Designing a minibinder against a luciferase-like domain-containing protein

The target is a luciferase-like domain-containing protein from Corynebacterium variabile.

Target sequence: MFTLGSSGNSAGFAGQLGIGYAFAGFINPRAAKAALRSYRESFTATPFGPGTPQIILALNIVAAPTEEEALTLTWPNRAMWADLRAGKPGPVPLLADAASSLSQEQKDIPVHVEGLMLPQCLAGTPDSLRGQLRPFAEKFGVTEIMVQDALNDPELRSRSRALIAEALAGL

Starting binder sequence: MRRRRFGDLEVFSNISIKLDGRIYVALVVELKNGEVLVFRTEIDSPEDAEEAIRRLIERVLRR

Here is the predicted structure of the unmutated complex.
């Protein structure tokens, strides 16, 4: 059993109940460090849970064979969120439509973890993603990544997911 | 990610990956009281995800 949350309050609750915690990094990436710390600090083994801390980190995350391509795969998700924030909710656009609608500034928004601070969307090669996610596994005991990729092309989506699995297998 | 409504339930499907590289499909069911239930089944490769999600929905939601 897991509680899904994006704040320190939900993390403390999950820890006190001794259940798993899923952090919604795609909603509130800036709160990840504090929430994961709160869950681990509050964790008590109970009959309701697995007896040990269990952490899912849910991310907007994509992978590609090169860093340049991985960056471009973030654009459909960025375009969707930009439209939502502008009051224009809709389906995830195709890559080509996102590429034409985003400004260069939006295309170049950072996609890497820095100082345990999650970006809105994480992207990279398998080696890059492994290096970025290793501190979350080692410091916070993250055991699982839930993948939100916003890729409508089934081949790109399958490739991205396989590369993420490759990255995680090397941890 | 695909979000669907089944009566009073909001349901969406996702893929999740353990740090040993094992791949799962996840069905996330949000209840009206704010509780979230996560159902998972292991798959061999990402290409299996759509069929595995379909089967998981049938098993959990009795379609």
């Amino acid at each position: 059993m897991f509680t899904l949350g994006s704040s320190g309050n939900s993390a403390g609750f999950a820890g006190q109940l001794g259940i798993g915690y899923a952090f919604a990094g795609f909603i509130n990436p800036r709160a990840a460090k504090a929430a994961l710390r709160s869950y681990r600090e509050s964790f008590t083994a109970t009959p309701f849970g697995p007896g040990t801390p269990q952490i899912i980190l849910a991310l907007n995350i994509v992978a590609a064979p090169t860093e340049e391509e991985a960056l471009t795969l973030t654009w459909p998700n960025r375009a969707m969120w930009a439209d939502l924030r502008a009051g224009k909710p809709g389906p995830v656009p195709l890559l080509a439509d996102a590429a034409s609608s985003l400004s260069q500034e939006q295309k170049d928004i950072p996609v890497h973890v820095e100082g345990l601070m999650l970006p809105q969307c994480l992207a990279g090669t398998p080696d890059s993603l492994r290096g970025q996610l290793r501190p979350f596994a080692e410091k916070f005991g993250v055991t699982e990544i839930m993948v939100q990729d916003a890729l409508n092309d089934p081949e790109l989506r399958s490739r991205s997911r396989a590369l993420i699995a490759e990255a995680l297998a090397g941890l | 990610m695909r979000r669907r409504r089944f009566g009073d339930l909001e349901v969406f499907s996702n893929i999740s990956i353990k740090l040993d590289g094992r791949i799962y499909v996840a069905l996330v069911v949000e209840l009206k009281n704010g509780e979230v239930l996560v159902f998972r089944t292991e798959i061999d490769s990402p290409e299996d995800a759509e069929e595995a999600i379909r089967r998981l929905i049938e098993r959990v939601l009795r379609r």

All structures and binding outcomes here come from modeled complexes and are predictions, not measurements.

Gly21Ser makes predicted binding weaker. The binder's Gly21, in its third strand, only grazes the target's helical Ala165, Leu168 and Ala169. The mutant has no reliable placement on the target, but perhaps this spot lacks room for a side chain or needs glycine's backbone freedom.

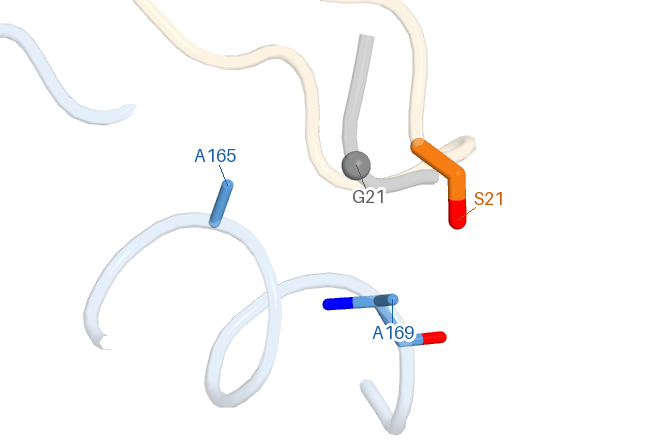
Gly21Ser near the target's Ala165 and Ala169, with the old side chain gray, the new one orange and target residues blue, as in every close-up. Here and below, any dashes link polar atoms that lie close in one sampled model; only those that persist from model to model count as bonds in the text.

The modeled interface after Ser16Trp is plausibly less stable. Ser16, in the binder's second strand, hydrogen-bonds to the target's Glu144 and rests against Met146. The mutant's position is uncertain; tryptophan probably forfeits that bond and crowds the site.

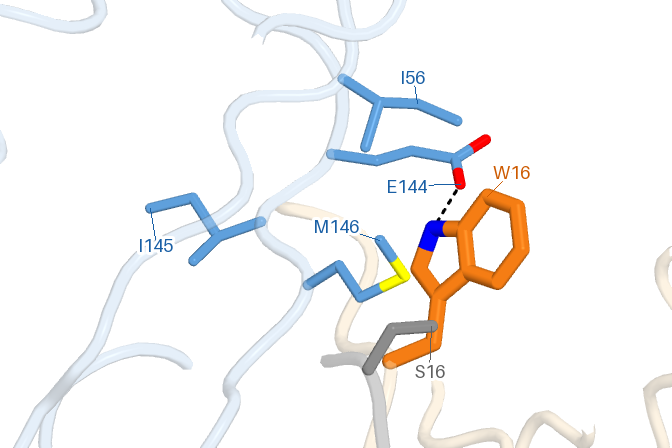
Ser16Trp with the target's Glu144, Ile145 and Met146.

Let's talk about Glu47Gln. It leaves predicted binding about the same. In the binder's helix, Glu47 hardly reaches the target's Ser158, whereas glutamine hydrogen-bonds to it. The binder's Leu37 also meets the target's Met1. Neither contact brings a clear gain, and the starting design remains the running best.

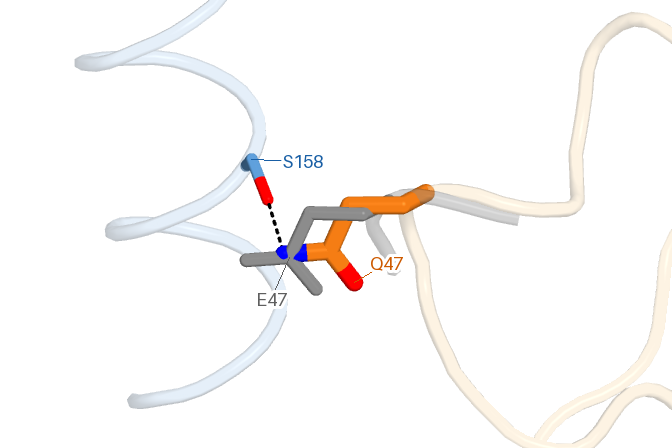
Glu47Gln beside the target's Ser158.

The Leu19Ala mutant's predicted grip is looser than before. From a binder loop, Leu19 nestles among the target's Ala137, Val142, Thr143, Leu168 and Leu171 and makes a backbone hydrogen bond with Thr143. The mutant cannot be placed with confidence. Alanine likely leaves this largely hydrophobic pocket underfilled.

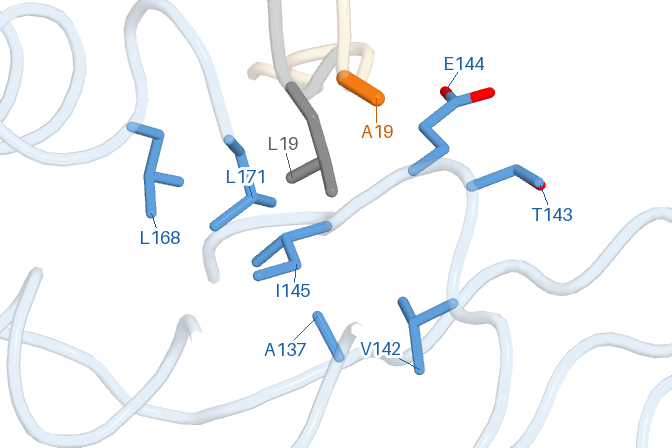
Leu19Ala among the target's Ala137, Val142, Thr143, Leu168 and Leu171.

Gly21Tyr makes predicted binding much weaker. A large ring replaces the glycine that skims the target's Ala165, Leu168 and Ala169, and no dependable complex emerges. Tyrosine costs more than serine does, which suggests that space here is tight.

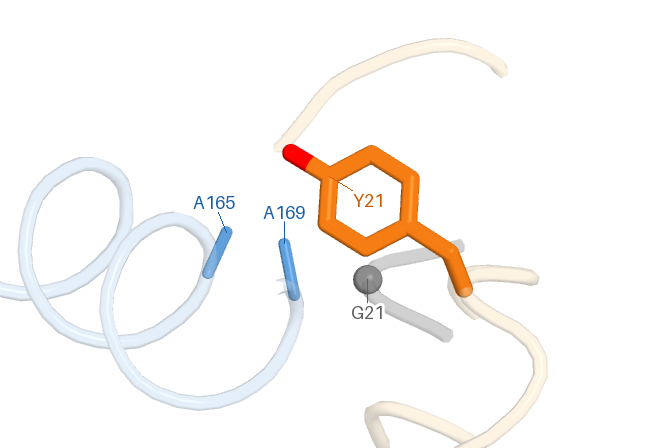
Gly21Tyr next to the target's Ala165 and Ala169.

The modeled interface after Ile17Val is plausibly as stable as before. Ile17, in the binder's second strand, pairs its backbone with the target's Ile145 and leans on Ile164, Ala165 and Leu168. The shorter valine keeps the pairing and the Leu168 contact, which seem to suffice. The edit is not carried forward.

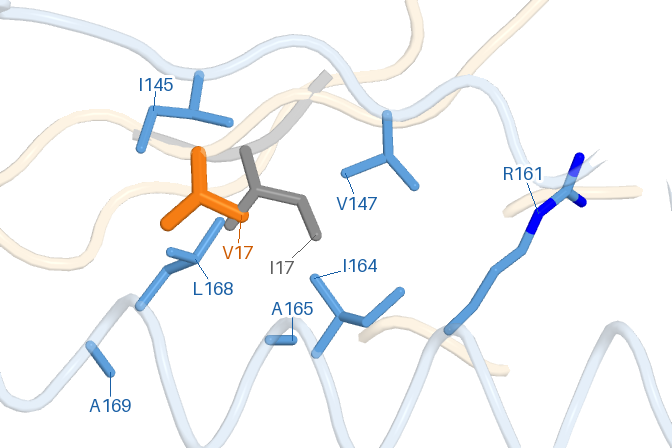
Ile17Val with the target's Ile145, Ile164, Ala165 and Leu168.

Next is Arg40Lys. It makes little difference to predicted binding. From the binder's fourth strand, either residue lies against the target's Glu144 and forms a salt bridge with it, so the two positive side chains appear interchangeable. Arginine stays.

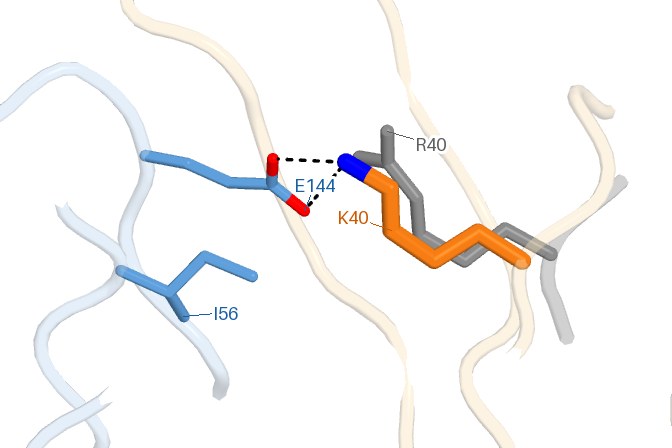
Arg40Lys with the target's Ile56 and Glu144.

The Ile15Lys mutant's predicted grip is far looser. Ile15, in the binder's second strand, makes a backbone hydrogen bond with the target's Val147 and sits against Val147 and Arg161. The mutant's placement is unresolved. Lysine presumably trades snug nonpolar packing for a positive charge uncomfortably near that arginine.

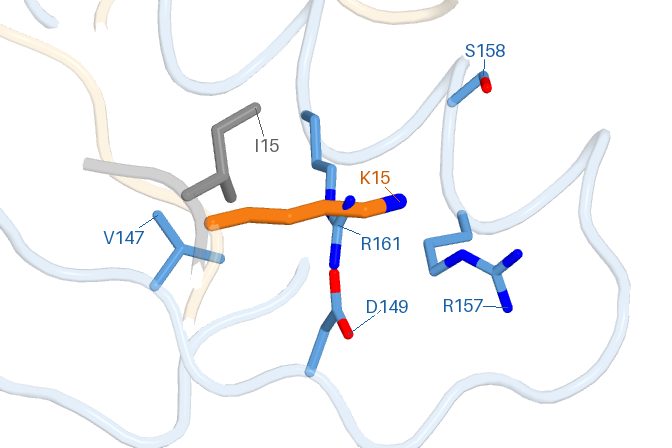
Ile15Lys, laid onto the earlier design's pose, with the target's Val147, Asp149, Arg157 and Arg161.

Asn14Ala makes predicted binding essentially no different. Both residues touch the target's Met146 from the binder's second strand, so the amide seems dispensable. Other contacts shuffle: for example, the binder's Glu50 gains a salt bridge to the target's Arg161, while binder Arg2 approaches the like-charged target Arg157. The running best is unchanged.

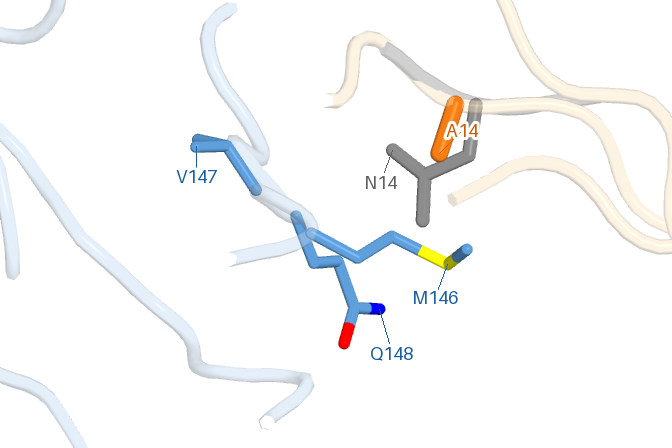
Asn14Ala beside the target's Met146, Val147 and Gln148.

The modeled interface after Ile17Phe/Leu19Pro/Ile23Glu is plausibly much less stable. The original residues all pack against the target's helix around Ala165 and Leu168, and the mutant finds no convincing arrangement. Phenylalanine may be too bulky at 17, proline lacks a backbone NH for pairing with the target's Thr143, and glutamate brings charge to a nonpolar patch. The blame cannot be assigned to any one edit.

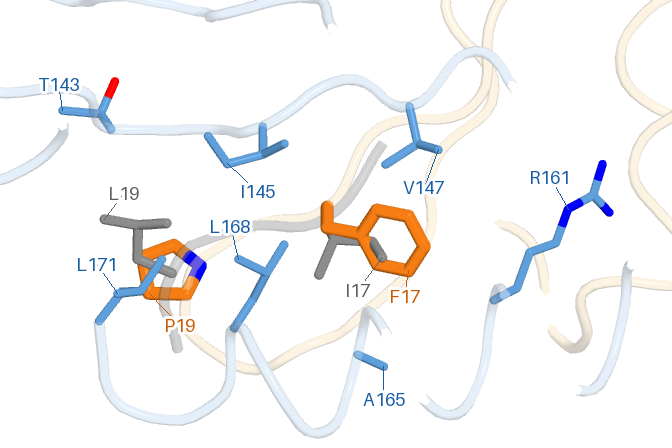
Ile17Phe and Leu19Pro with the target's Thr143, Ile145, Ala165, Leu168 and Leu171.

Let's talk about Glu47Leu. It doesn't appreciably change predicted binding. Leucine settles against the target's Ser158, which glutamate only brushes. With charged, polar and nonpolar residues faring alike, this position looks peripheral, and glutamate stays.

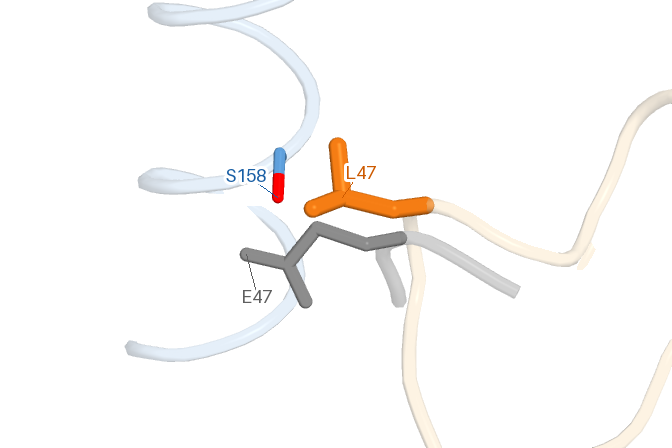
Glu47Leu beside the target's Ser158.

The Ile23Leu mutant's predicted grip is about as tight as before. In the binder's third strand, leucine eases off the target's Ala165, which isoleucine contacts. The salt bridge from binder Glu50 to target Arg157 also disappears. Neither contact seems essential, and the edit is not kept.

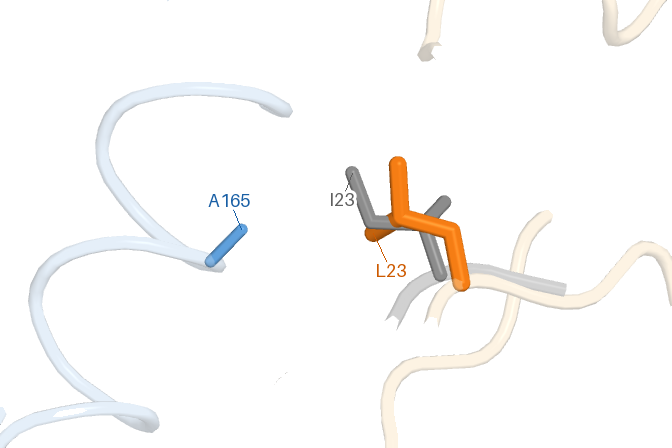
Ile23Leu near the target's Ala165.

Asn14Asp/Ile15Gln/Pro46Ser makes predicted binding weaker. In the running best, Asn14 touches the target's Met146, Ile15 its Val147 and Arg161, and the helical Pro46 its Arg161 and Ala162. The mutant's binding mode is unclear. Added polarity at 15 would fit the lysine result, though the other edits may contribute.

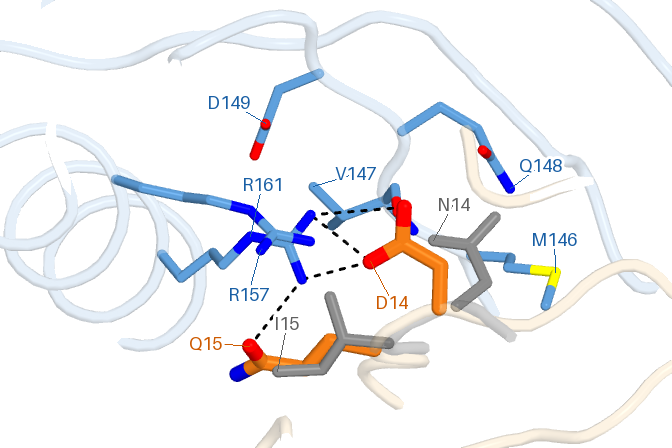
Asn14Asp and Ile15Gln with the target's Met146, Val147, Gln148 and Arg161.

The modeled interface after Lys18Asp is plausibly much more stable, and this mutant becomes the running best. Both residues lie against the target's Glu144 from the binder's second strand. Local contacts don't explain the gain, since an acid beside an acid should be unfavorable.

The likelier explanation lies elsewhere. The binder's Val36 now makes backbone hydrogen bonds with the target's Thr3 and Leu4, and binder Tyr24 reaches target Glu144. Meanwhile, the binder's Ile15, Ile23 and Pro46 lose their packing against the target's Val147, Ala165 and Arg161, respectively. The binder may be reseating so that its fourth strand pairs with the target's N-terminal strand.

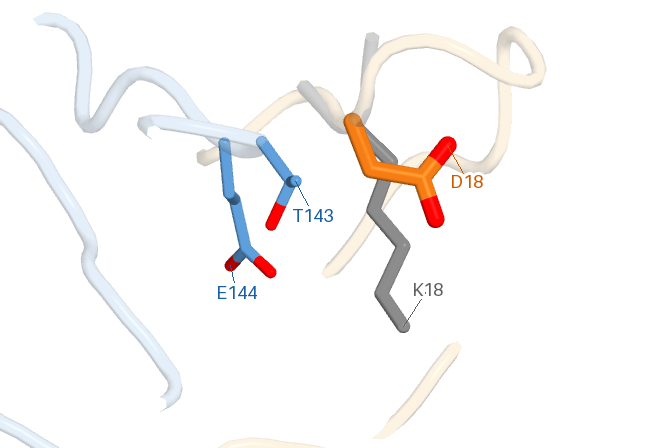
Lys18Asp beside the target's Thr143 and Glu144.

Now consider Asp18Ser/Leu19Phe/Glu35Lys. It helps predicted binding, and all three edits join the running best. Ser18 exchanges aspartate's contact with the target's Glu144 for a hydrogen bond to the Thr143 backbone, so a negative charge is apparently not required. Phe19 keeps leucine's contacts with the target's Thr143, Leu168 and Leu171 and also reaches Ala137, Val142, Glu144 and Ile145. In the binder's fourth strand, Lys35 lies against the target's Phe13, which glutamate scarcely meets.

A fuller pocket at 19 would agree with the alanine result, but no mutant separates these edits.

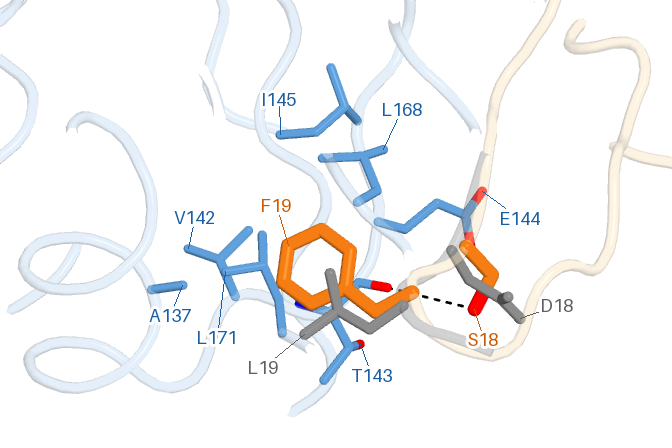
Leu19Phe and Asp18Ser with the target's Ala137, Val142, Thr143, Glu144, Ile145, Leu168 and Leu171.

The Ile15Ala/Ser16Trp/Ser18Leu mutant's predicted grip is far looser than that of the running best, and no trustworthy placement emerges. Alanine offers less surface to the target's Arg161, and losing both serines removes the hydroxyls suited to bonding with its Glu144 and Thr143. Ser16Trp is already unfavorable alone in the starting design; the share of the other edits is unknown.

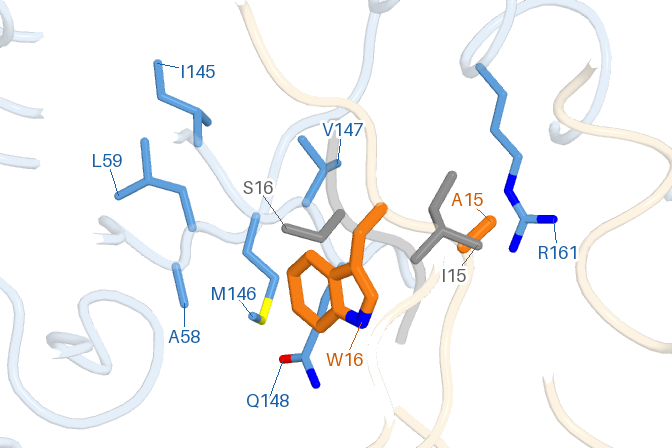
Ser16Trp and Ile15Ala with the target's Ile145, Met146, Val147 and Arg161.

Leu37Phe makes predicted binding stronger and is carried forward. In the binder's fourth strand, Leu37 only skims the target's Phe2 and Thr3, while phenylalanine presses against its Met1 and Phe13. The broader ring likely covers this hydrophobic surface better, outweighing a lost contact between binder Ser16 and target Met146.

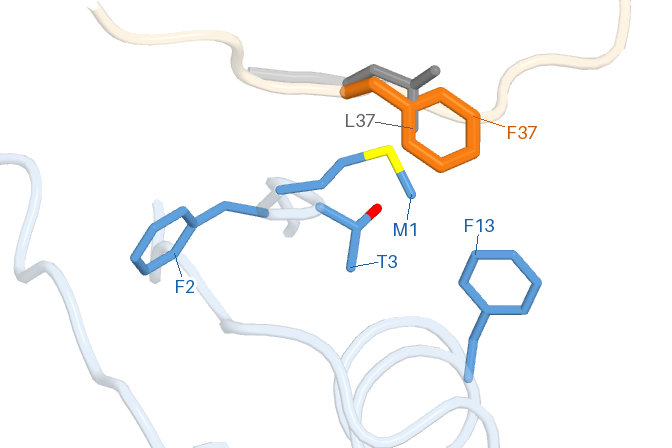
Leu37Phe with the target's Met1, Phe2, Thr3 and Phe13.

The overall best carries Lys18Ser/Leu19Phe/Glu35Lys/Leu37Phe. Its interface is confidently modeled, and it is predicted to bind far better than the starting design.

Final binder sequence: MRRRRFGDLEVFSNISISFDGRIYVALVVELKNGKVFVFRTEIDSPEDAEEAIRRLIERVLRR

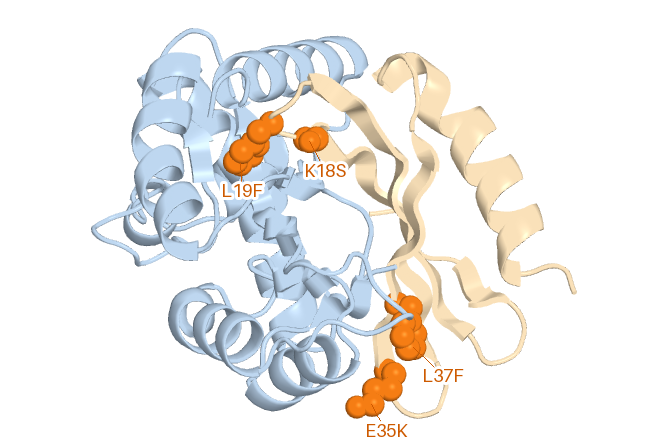
The whole final complex, with the target pale blue, the binder pale orange and the side chains that differ from the start as orange spheres.

The predictions favor a binder that pairs with two target strands. Binder positions 15, 17 and 19 make backbone hydrogen bonds with the target's Val147, Ile145 and Thr143, while 36 and 38 pair with its Leu4 and Phe2.

Around that framework, they favor isoleucine at 15, isoleucine or valine at 17, a large hydrophobic residue at 19 for the pocket by the target's Leu168 and Leu171, and phenylalanine at 37 against its Met1 and Phe13. Near the target's Thr143 and Glu144, they favor serine at 16, a short polar residue at 18, and arginine or lysine at 40. Binder positions 14, 23 and 47 tolerate the single edits tried.

The edits to avoid, by these predictions, are lysine at 15, tryptophan at 16, alanine at 19 and probably any replacement of Gly21, especially a bulky one. Proline at 19 and a return to lysine at 18 also look unpromising.